Reading mutations in a minibinder against ribosomal protein uL24

The target is large ribosomal subunit protein uL24 from Buchnera aphidicola subsp. Schizaphis graminum.

Target sequence: MALKLRRNDEIIILTGKDKGKKGIIKNILSSNKAIVNGLNLVKKHQKPLPSQNKNGGILEKEAPIQISNIAIFNPELKKADRIGFRFEEGKKVRFFKSNKKTIK

Starting binder: SEYDEVKDMFLKVLIKLPGSDSPRVVRLRRKAAAYRAELYDDPDPSPREMRRLRRKVMRLIRIVFAGEPDDD

Computed backbone of the complex, before any changes:
């Protein structure tokens, strides 16, 4: 799978109710799904489990976000950007297309 | 490849669109996002489908970058 986005990339949401929000990719789940830290939180009701010292309640966790709805965030230009590939010292690296800076 | 180019062009449209929530901008953003999602959902489209999507992105490019009317 030749994905342009990787774990730990900073991204920005392009569309929907969370448009404009930024986050760090926690996991890439598939070619079109990712988990982003602190974004797309959903609530899950958990029953009390007295035998396990658990009081229950409402828990929040990140739900998958479609990769087609996000883009890499260019921190120097402070905007969404596109990813290109090039070779440096025999290694294929990613770069921000707007300013040609290498993406770590 | 044409697939990667068209996918990238839809992303260019999404980045160019202003942050405004006007009905026109919302409609254009939804269109561009939906077409981009089609490419992620089907990474090996037929030549006919690629021609269709290329026409769609070129239309959006003209609307967003060249100021053409979007109701045709």
């Amino acid at each position: 799978m030749a994905l342009k986005l990787r774990r730990n990339d900073e991204i920005i949401i392009l569309t929907g109710k969370d448009k404009g929000k930024k986050g760090i990719i926690k996991n890439i789940l598939s070619s079109n799904k990712a988990i982003v830290n602190g974004l797309n939180l959903v609530k899950k009701h958990q029953k009390p489990l007295p035998s396990q010292n658990k009081n229950g309640g409402i828990l929040e966790k990140e739900a998958p976000i479609q990769i087609s709805n996000i883009a890499i965030f260019n921190p120097e230009l402070k905007k969404a950007d596109r990813i290109g590939f090039r070779f440096e010292e025999g290694k294929k690296v990613r770069f921000f297309k707007s300013n040609k800076k290498t993406i770590k | 490849s044409e697939y990667d180019e068209v996918k990238d062009m839809f992303l260019k449209v999404l980045i160019k669109l202003p942050g405004s929530d006007s009905p026109r901008v919302v409609r254009l953003r939804r269109k561009a996002a939906a077409y981009r999602a089609e490419l992620y959902d089907d990474p090996d489209p037929s030549p006919r489908e690629m021609r269709r999507l290329r026409r769609k992105v070129m239309r959006l490019i003209r609307i967003v970058f060249a100021g053409e009317p979007d109701d045709d």

All structures and binding changes here are computed from modelled interfaces rather than measured.

Q: Is the G19D mutant predicted to be a better binder than the starting design?

A: Yes, it is predicted better and becomes the working design. Gly19, in a binder loop, hydrogen-bonds through its backbone to the target's Lys19. Aspartate forms a salt bridge with that lysine instead. The charge pairing probably explains the gain, which comes even though binder Asp8 stops resting against target Arg82.

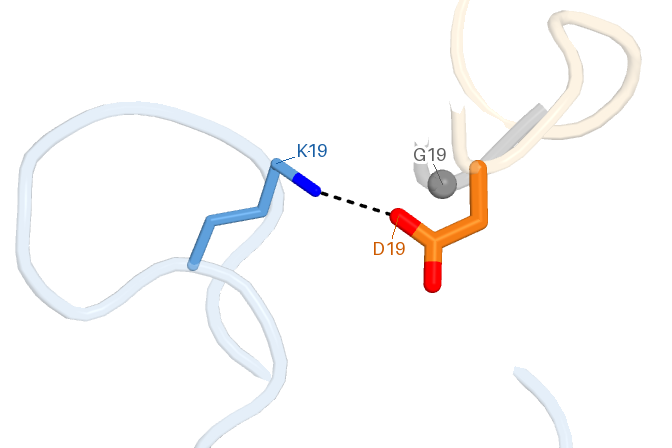
G19D beside target Lys19, with the old side chain gray, the new one orange and target residues blue. Dashes in these pictures mark polar contacts in a single prediction; a bond that most other predictions lack is treated as absent in the text.

Q: What impact does K7M/R36H have on binding strength?

A: Predicted strength falls sharply. Lys7, in the binder's first helix, only grazes target Met1, whereas Arg36, in the second, lies against target Ser68 and hydrogen-bonds to the backbone of Ser68 and Ile70. The mutant cannot be placed reliably. Histidine may be too short to make those bonds, though neither mutation is tested alone.

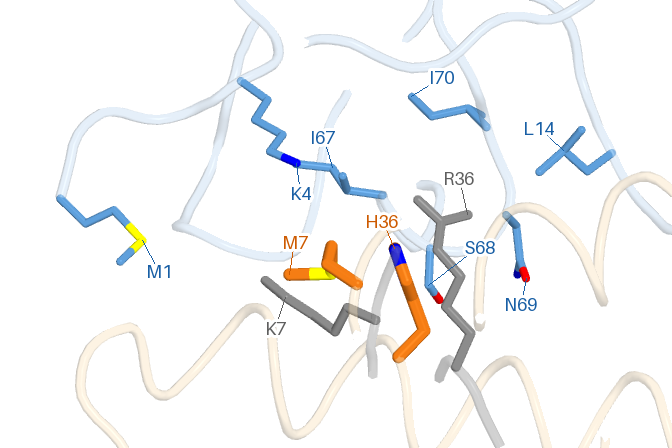
R36H and K7M, with target Met1, Ser68 and Ile70.

Q: Would you expect K12S/Y40V to loosen the binder's hold?

A: Yes, the modelled hold loosens greatly. Binder Lys12, in the first helix, leans on target Arg82, and binder Tyr40, in the second, covers target Asn32, Ile67 and Ser68. No dependable complex emerges for the mutant. Both replacements are smaller, so lost packing is a plausible cause.

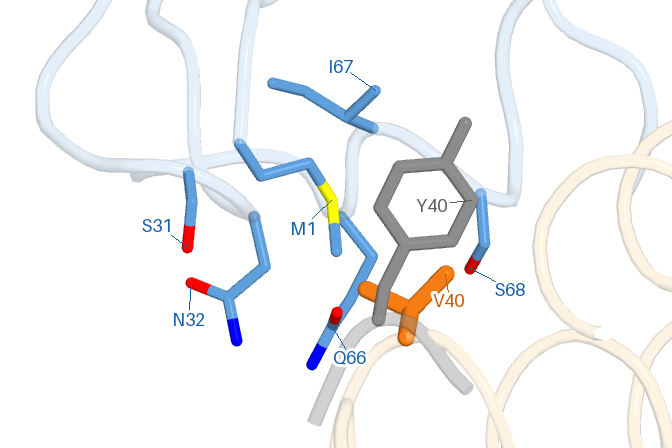
Y40V, with target Asn32, Ile67 and Ser68.

Q: If A37H were the only difference from the working design, would binding remain the same?

A: No, it is predicted to decrease steeply. Ala37, in the binder's second helix, just brushes target Gln66 and Ser68. With histidine there, the binder's placement becomes uncertain, suggesting that this spot has room for a methyl group but not a ring.

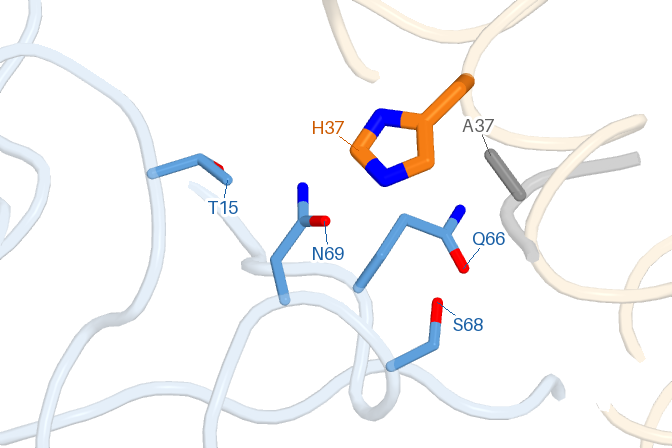
A37H, with target Gln66 and Ser68.

Q: Does the K7D/L11F mutant bind more tightly than the working design?

A: Yes, it is predicted to bind more tightly, and both mutations are kept. In the first helix, Asp7 gains a salt bridge to target Arg82. Where Leu11 meets only that arginine, Phe11 also spreads across target Leu14, Ala71, Ala80 and Asp81. Charge pairing and broader packing could each contribute.

Elsewhere, binder Asp4 pairs with target Lys4, and binder Tyr40 gains a backbone hydrogen bond to target Ser31, while the binder's Lys12, Leu14 and Ile15 lose packing.

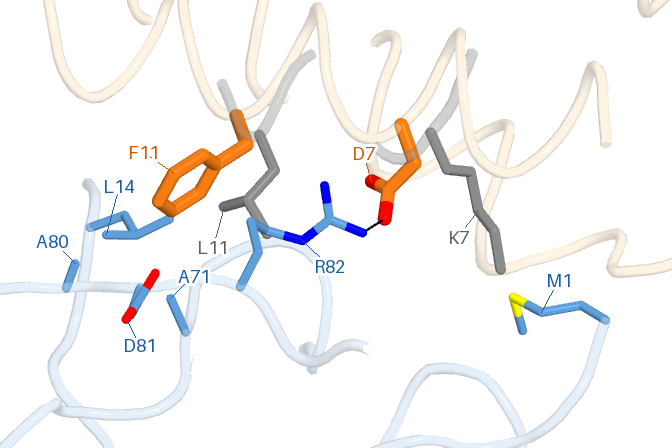
L11F and K7D, with target Leu14, Ala71, Ala80, Asp81 and Arg82.

Q: What consequence does I15V/K16G/D44N have for binding?

A: Computed binding becomes slightly stronger, and all three mutations join the working design. In the first helix, Val15 skims target Leu14 and Ala80 just as isoleucine does. Neighboring position 16 and loop position 44 make no lasting target contact before or after. The contacts do not explain this small gain.

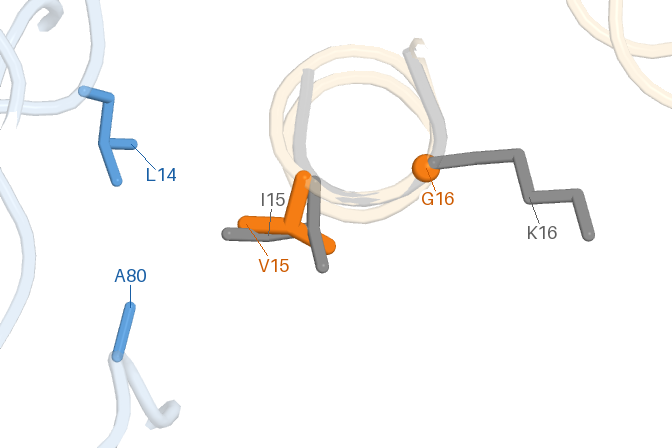
I15V and K16G, with target Leu14 and Ala80.

Q: Is the F11Q mutant predicted to be the better binder?

A: No, it is predicted comparable, so Phe11 stays. Of the ring's packing, glutamine keeps only the contact with target Ala71, but it adds a hydrogen bond to the backbone of target Asp81. Binder Asp7 and Asp8 also pair with target Lys4, while Asp8 loses its bridge to target Arg82. New polar contacts may offset the lost packing.

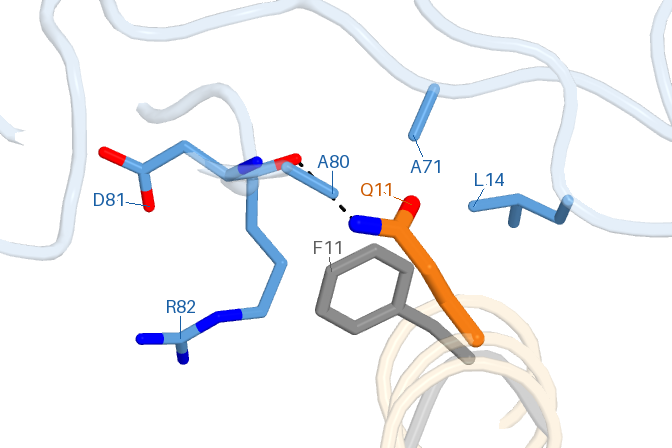
F11Q, with target Ala71, Asp81 and Arg82.

Q: How does R36Y/A37Q affect binding strength?

A: Predicted strength drops a long way, and no trustworthy bound arrangement is found. Tyrosine probably cannot reproduce the hydrogen bonds from binder Arg36 to the target backbone, and glutamine adds bulk where Ala37 lies near target Asn32, Gln66 and Ser68. Either could be responsible.

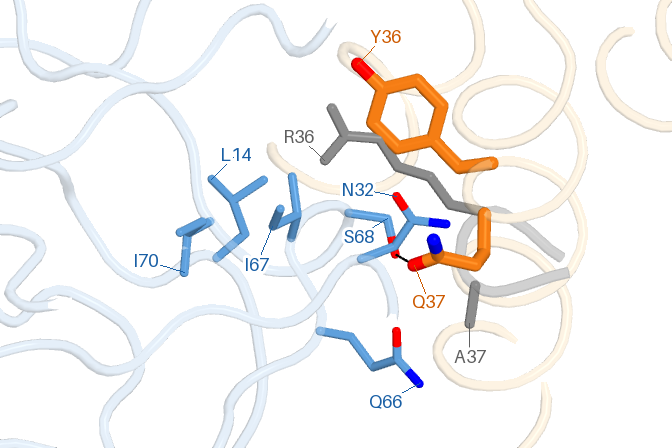
R36Y and A37Q, with target Asn32, Gln66, Ser68 and Ile70.

Q: Would you expect F11W/D19L/D41N to loosen the hold on the target?

A: Yes, the predicted hold is far looser. Binder Trp11 hydrogen-bonds to the backbone of target Asp81 but gives up packing with target Leu14 and Ala71. Binder Leu19 touches target Lys19 without a salt bridge, although binder Asp21 now supplies one. In the second helix, Asn41 preserves Asp41's hydrogen bond to target Asn32. The larger ring or the removal of two negative charges facing a basic target may be costly; the effects cannot be separated.

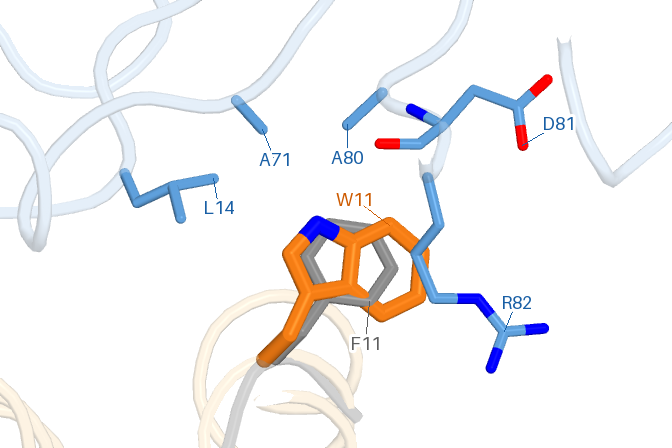
F11W, with target Leu14, Ala71, Asp81 and Arg82.

Q: If Y40M/D41E/D42N were the only change, would binding stay the same?

A: No, computed binding decreases greatly. Binder Met40 retains tyrosine's contacts, Glu41 hydrogen-bonds to target Gln66 as well as Asn32, and loop position 42 has no steady partner either way. Binder Asp8 loses its salt bridge to target Lys97, and binder Pro43 parts from target Ser31. These changes hardly account for so large a drop.

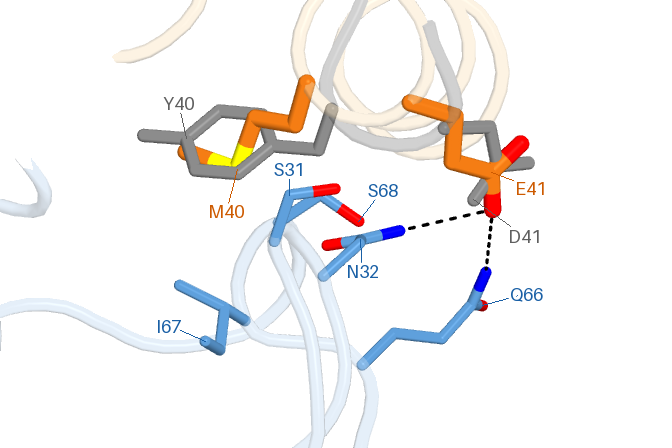
Y40M and D41E, with target Asn32, Gln66, Ile67 and Ser68.

Q: Does the A37Q/P43T mutant bind more tightly than the working design?

A: No, predicted binding is much weaker. Binder Gln37 presses against target Gln66. In the following loop, Pro43 rests on target Met1 and Ser31, while threonine keeps only Met1. Hydrogen bonds from binder Arg36 to target Ile70 and binder Tyr40 to target Ser31 vanish, suggesting that the second helix is nudged out of place.

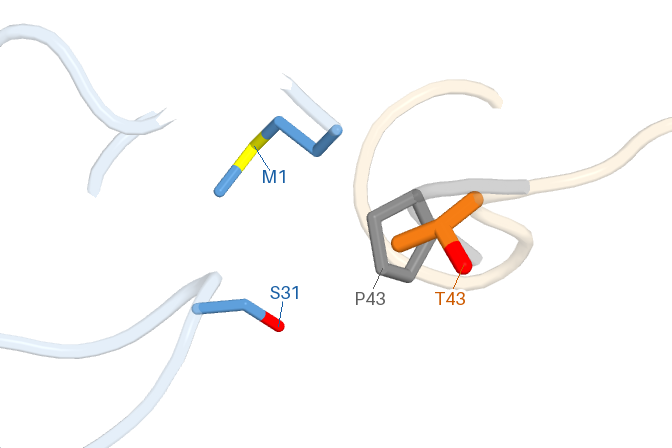
P43T, with target Met1 and Ser31.

Q: What does D4Q/Y40T/D41Y do to binding?

A: Modelled binding becomes far weaker, with no reliable placement. Binder Gln4 lacks the charge that pairs with target Lys4, Thr40 offers less surface than tyrosine, and Tyr41 puts a bulky ring where aspartate bonds to target Asn32. Any of these might contribute.

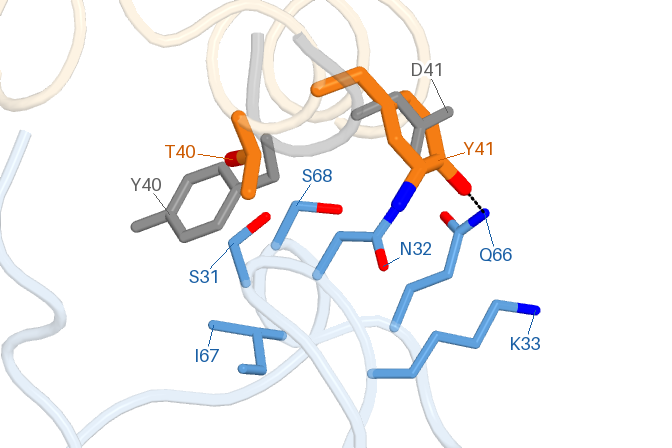
Y40T and D41Y, with target Ser31, Asn32, Ile67 and Ser68.

Q: Is the D8Q/A33Y mutant predicted to be the better binder?

A: No, it is predicted far worse, and its position on the target is uncertain. Asp8, in the first helix, bridges to target Arg82 and Lys97, which neutral glutamine cannot do. Ala33, in the second, sits against target Thr15, where tyrosine may not fit. Lost charge and crowding are both plausible.

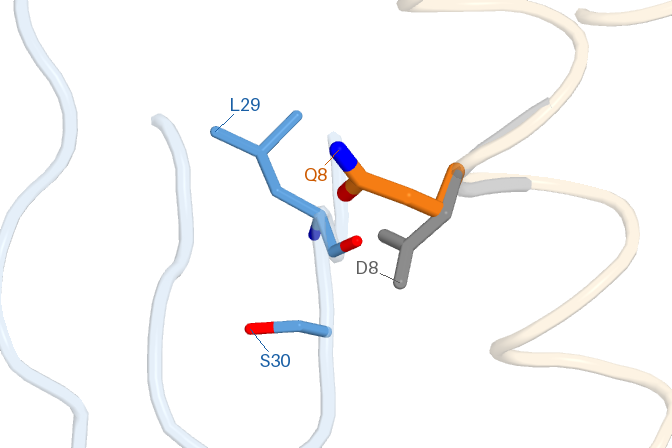
D8Q, with the old binder laid onto the new pose and target Leu29 and Ser30 drawn.

Q: What is the impact of D8Q/R36I on binding strength?

A: Predicted strength decreases severely, again without a convincing complex. Besides losing Asp8's charge, the binder trades Arg36 for a side chain unable to hydrogen-bond to target Ser68 and Ile70. Each helix probably loses an anchor.

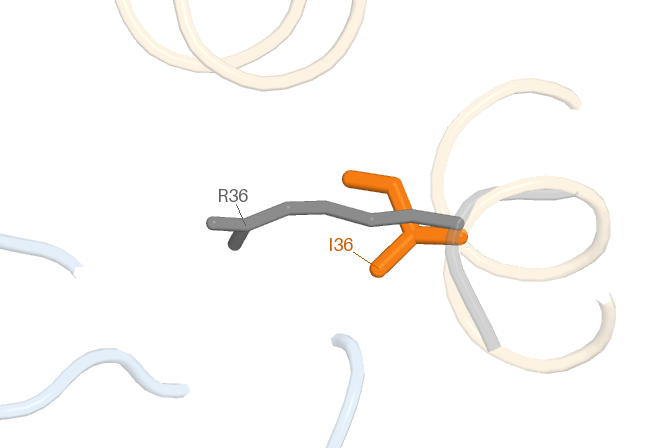
R36I, with the old binder laid onto the new pose.

Q: Would you expect A37N/P43S to loosen the binder's hold?

A: Yes, the computed hold loosens. Binder Asn37 gains hydrogen bonds to target Asn32, Gln66 and Ser68, but Ser43 loses proline's packing and only grazes target Met1. As with A37Q/P43T, binder Arg36 and Tyr40 lose their bonds to target Ile70 and Ser31, respectively. The new bonds apparently do not repay those losses.

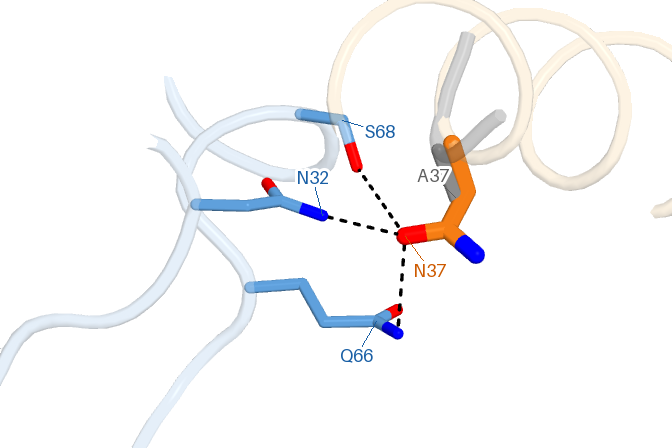
A37N, with target Asn32, Gln66 and Ser68.

The best design overall carries K7D/L11F/I15V/K16G/G19D/D44N and is predicted to bind far better than the start, with a confidently modelled interface.

Final binder: SEYDEVDDMFFKVLVGLPDSDSPRVVRLRRKAAAYRAELYDDPNPSPREMRRLRRKVMRLIRIVFAGEPDDD

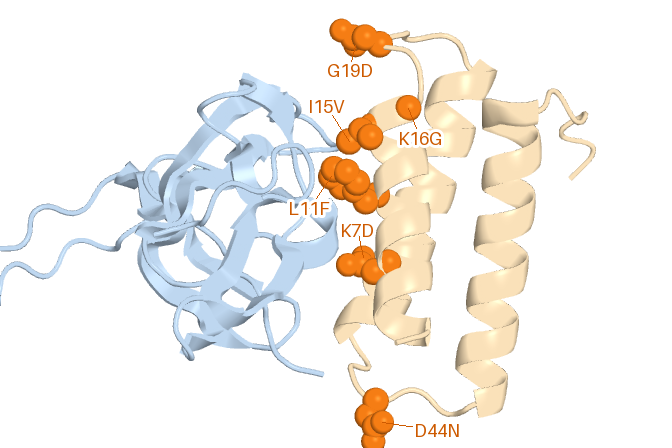
The final complex, with the target pale blue, the binder pale orange and side chains that differ from the start as orange spheres.

The predictions favor acidic binder residues facing the target's basic loops: Asp4 for Lys4, Asp8 for Arg82 and Lys97, and Asp19 for Lys19. At binder position 11, phenylalanine covers the target patch around Ala71 and Ala80, though hydrogen-bonding glutamine does about as well.

Along the binder's second helix and the loop after it, they favor Arg36 reaching the target backbone, Tyr40 and Asp41 beside target Asn32, Pro43 against target Met1 and Ser31, and small alanines at 33 and 37. Bulk at 37 is the clearest thing to avoid. Neutralizing the interface acids or replacing Arg36 or Tyr40 also looks unfavorable, although that evidence comes only from combined mutations.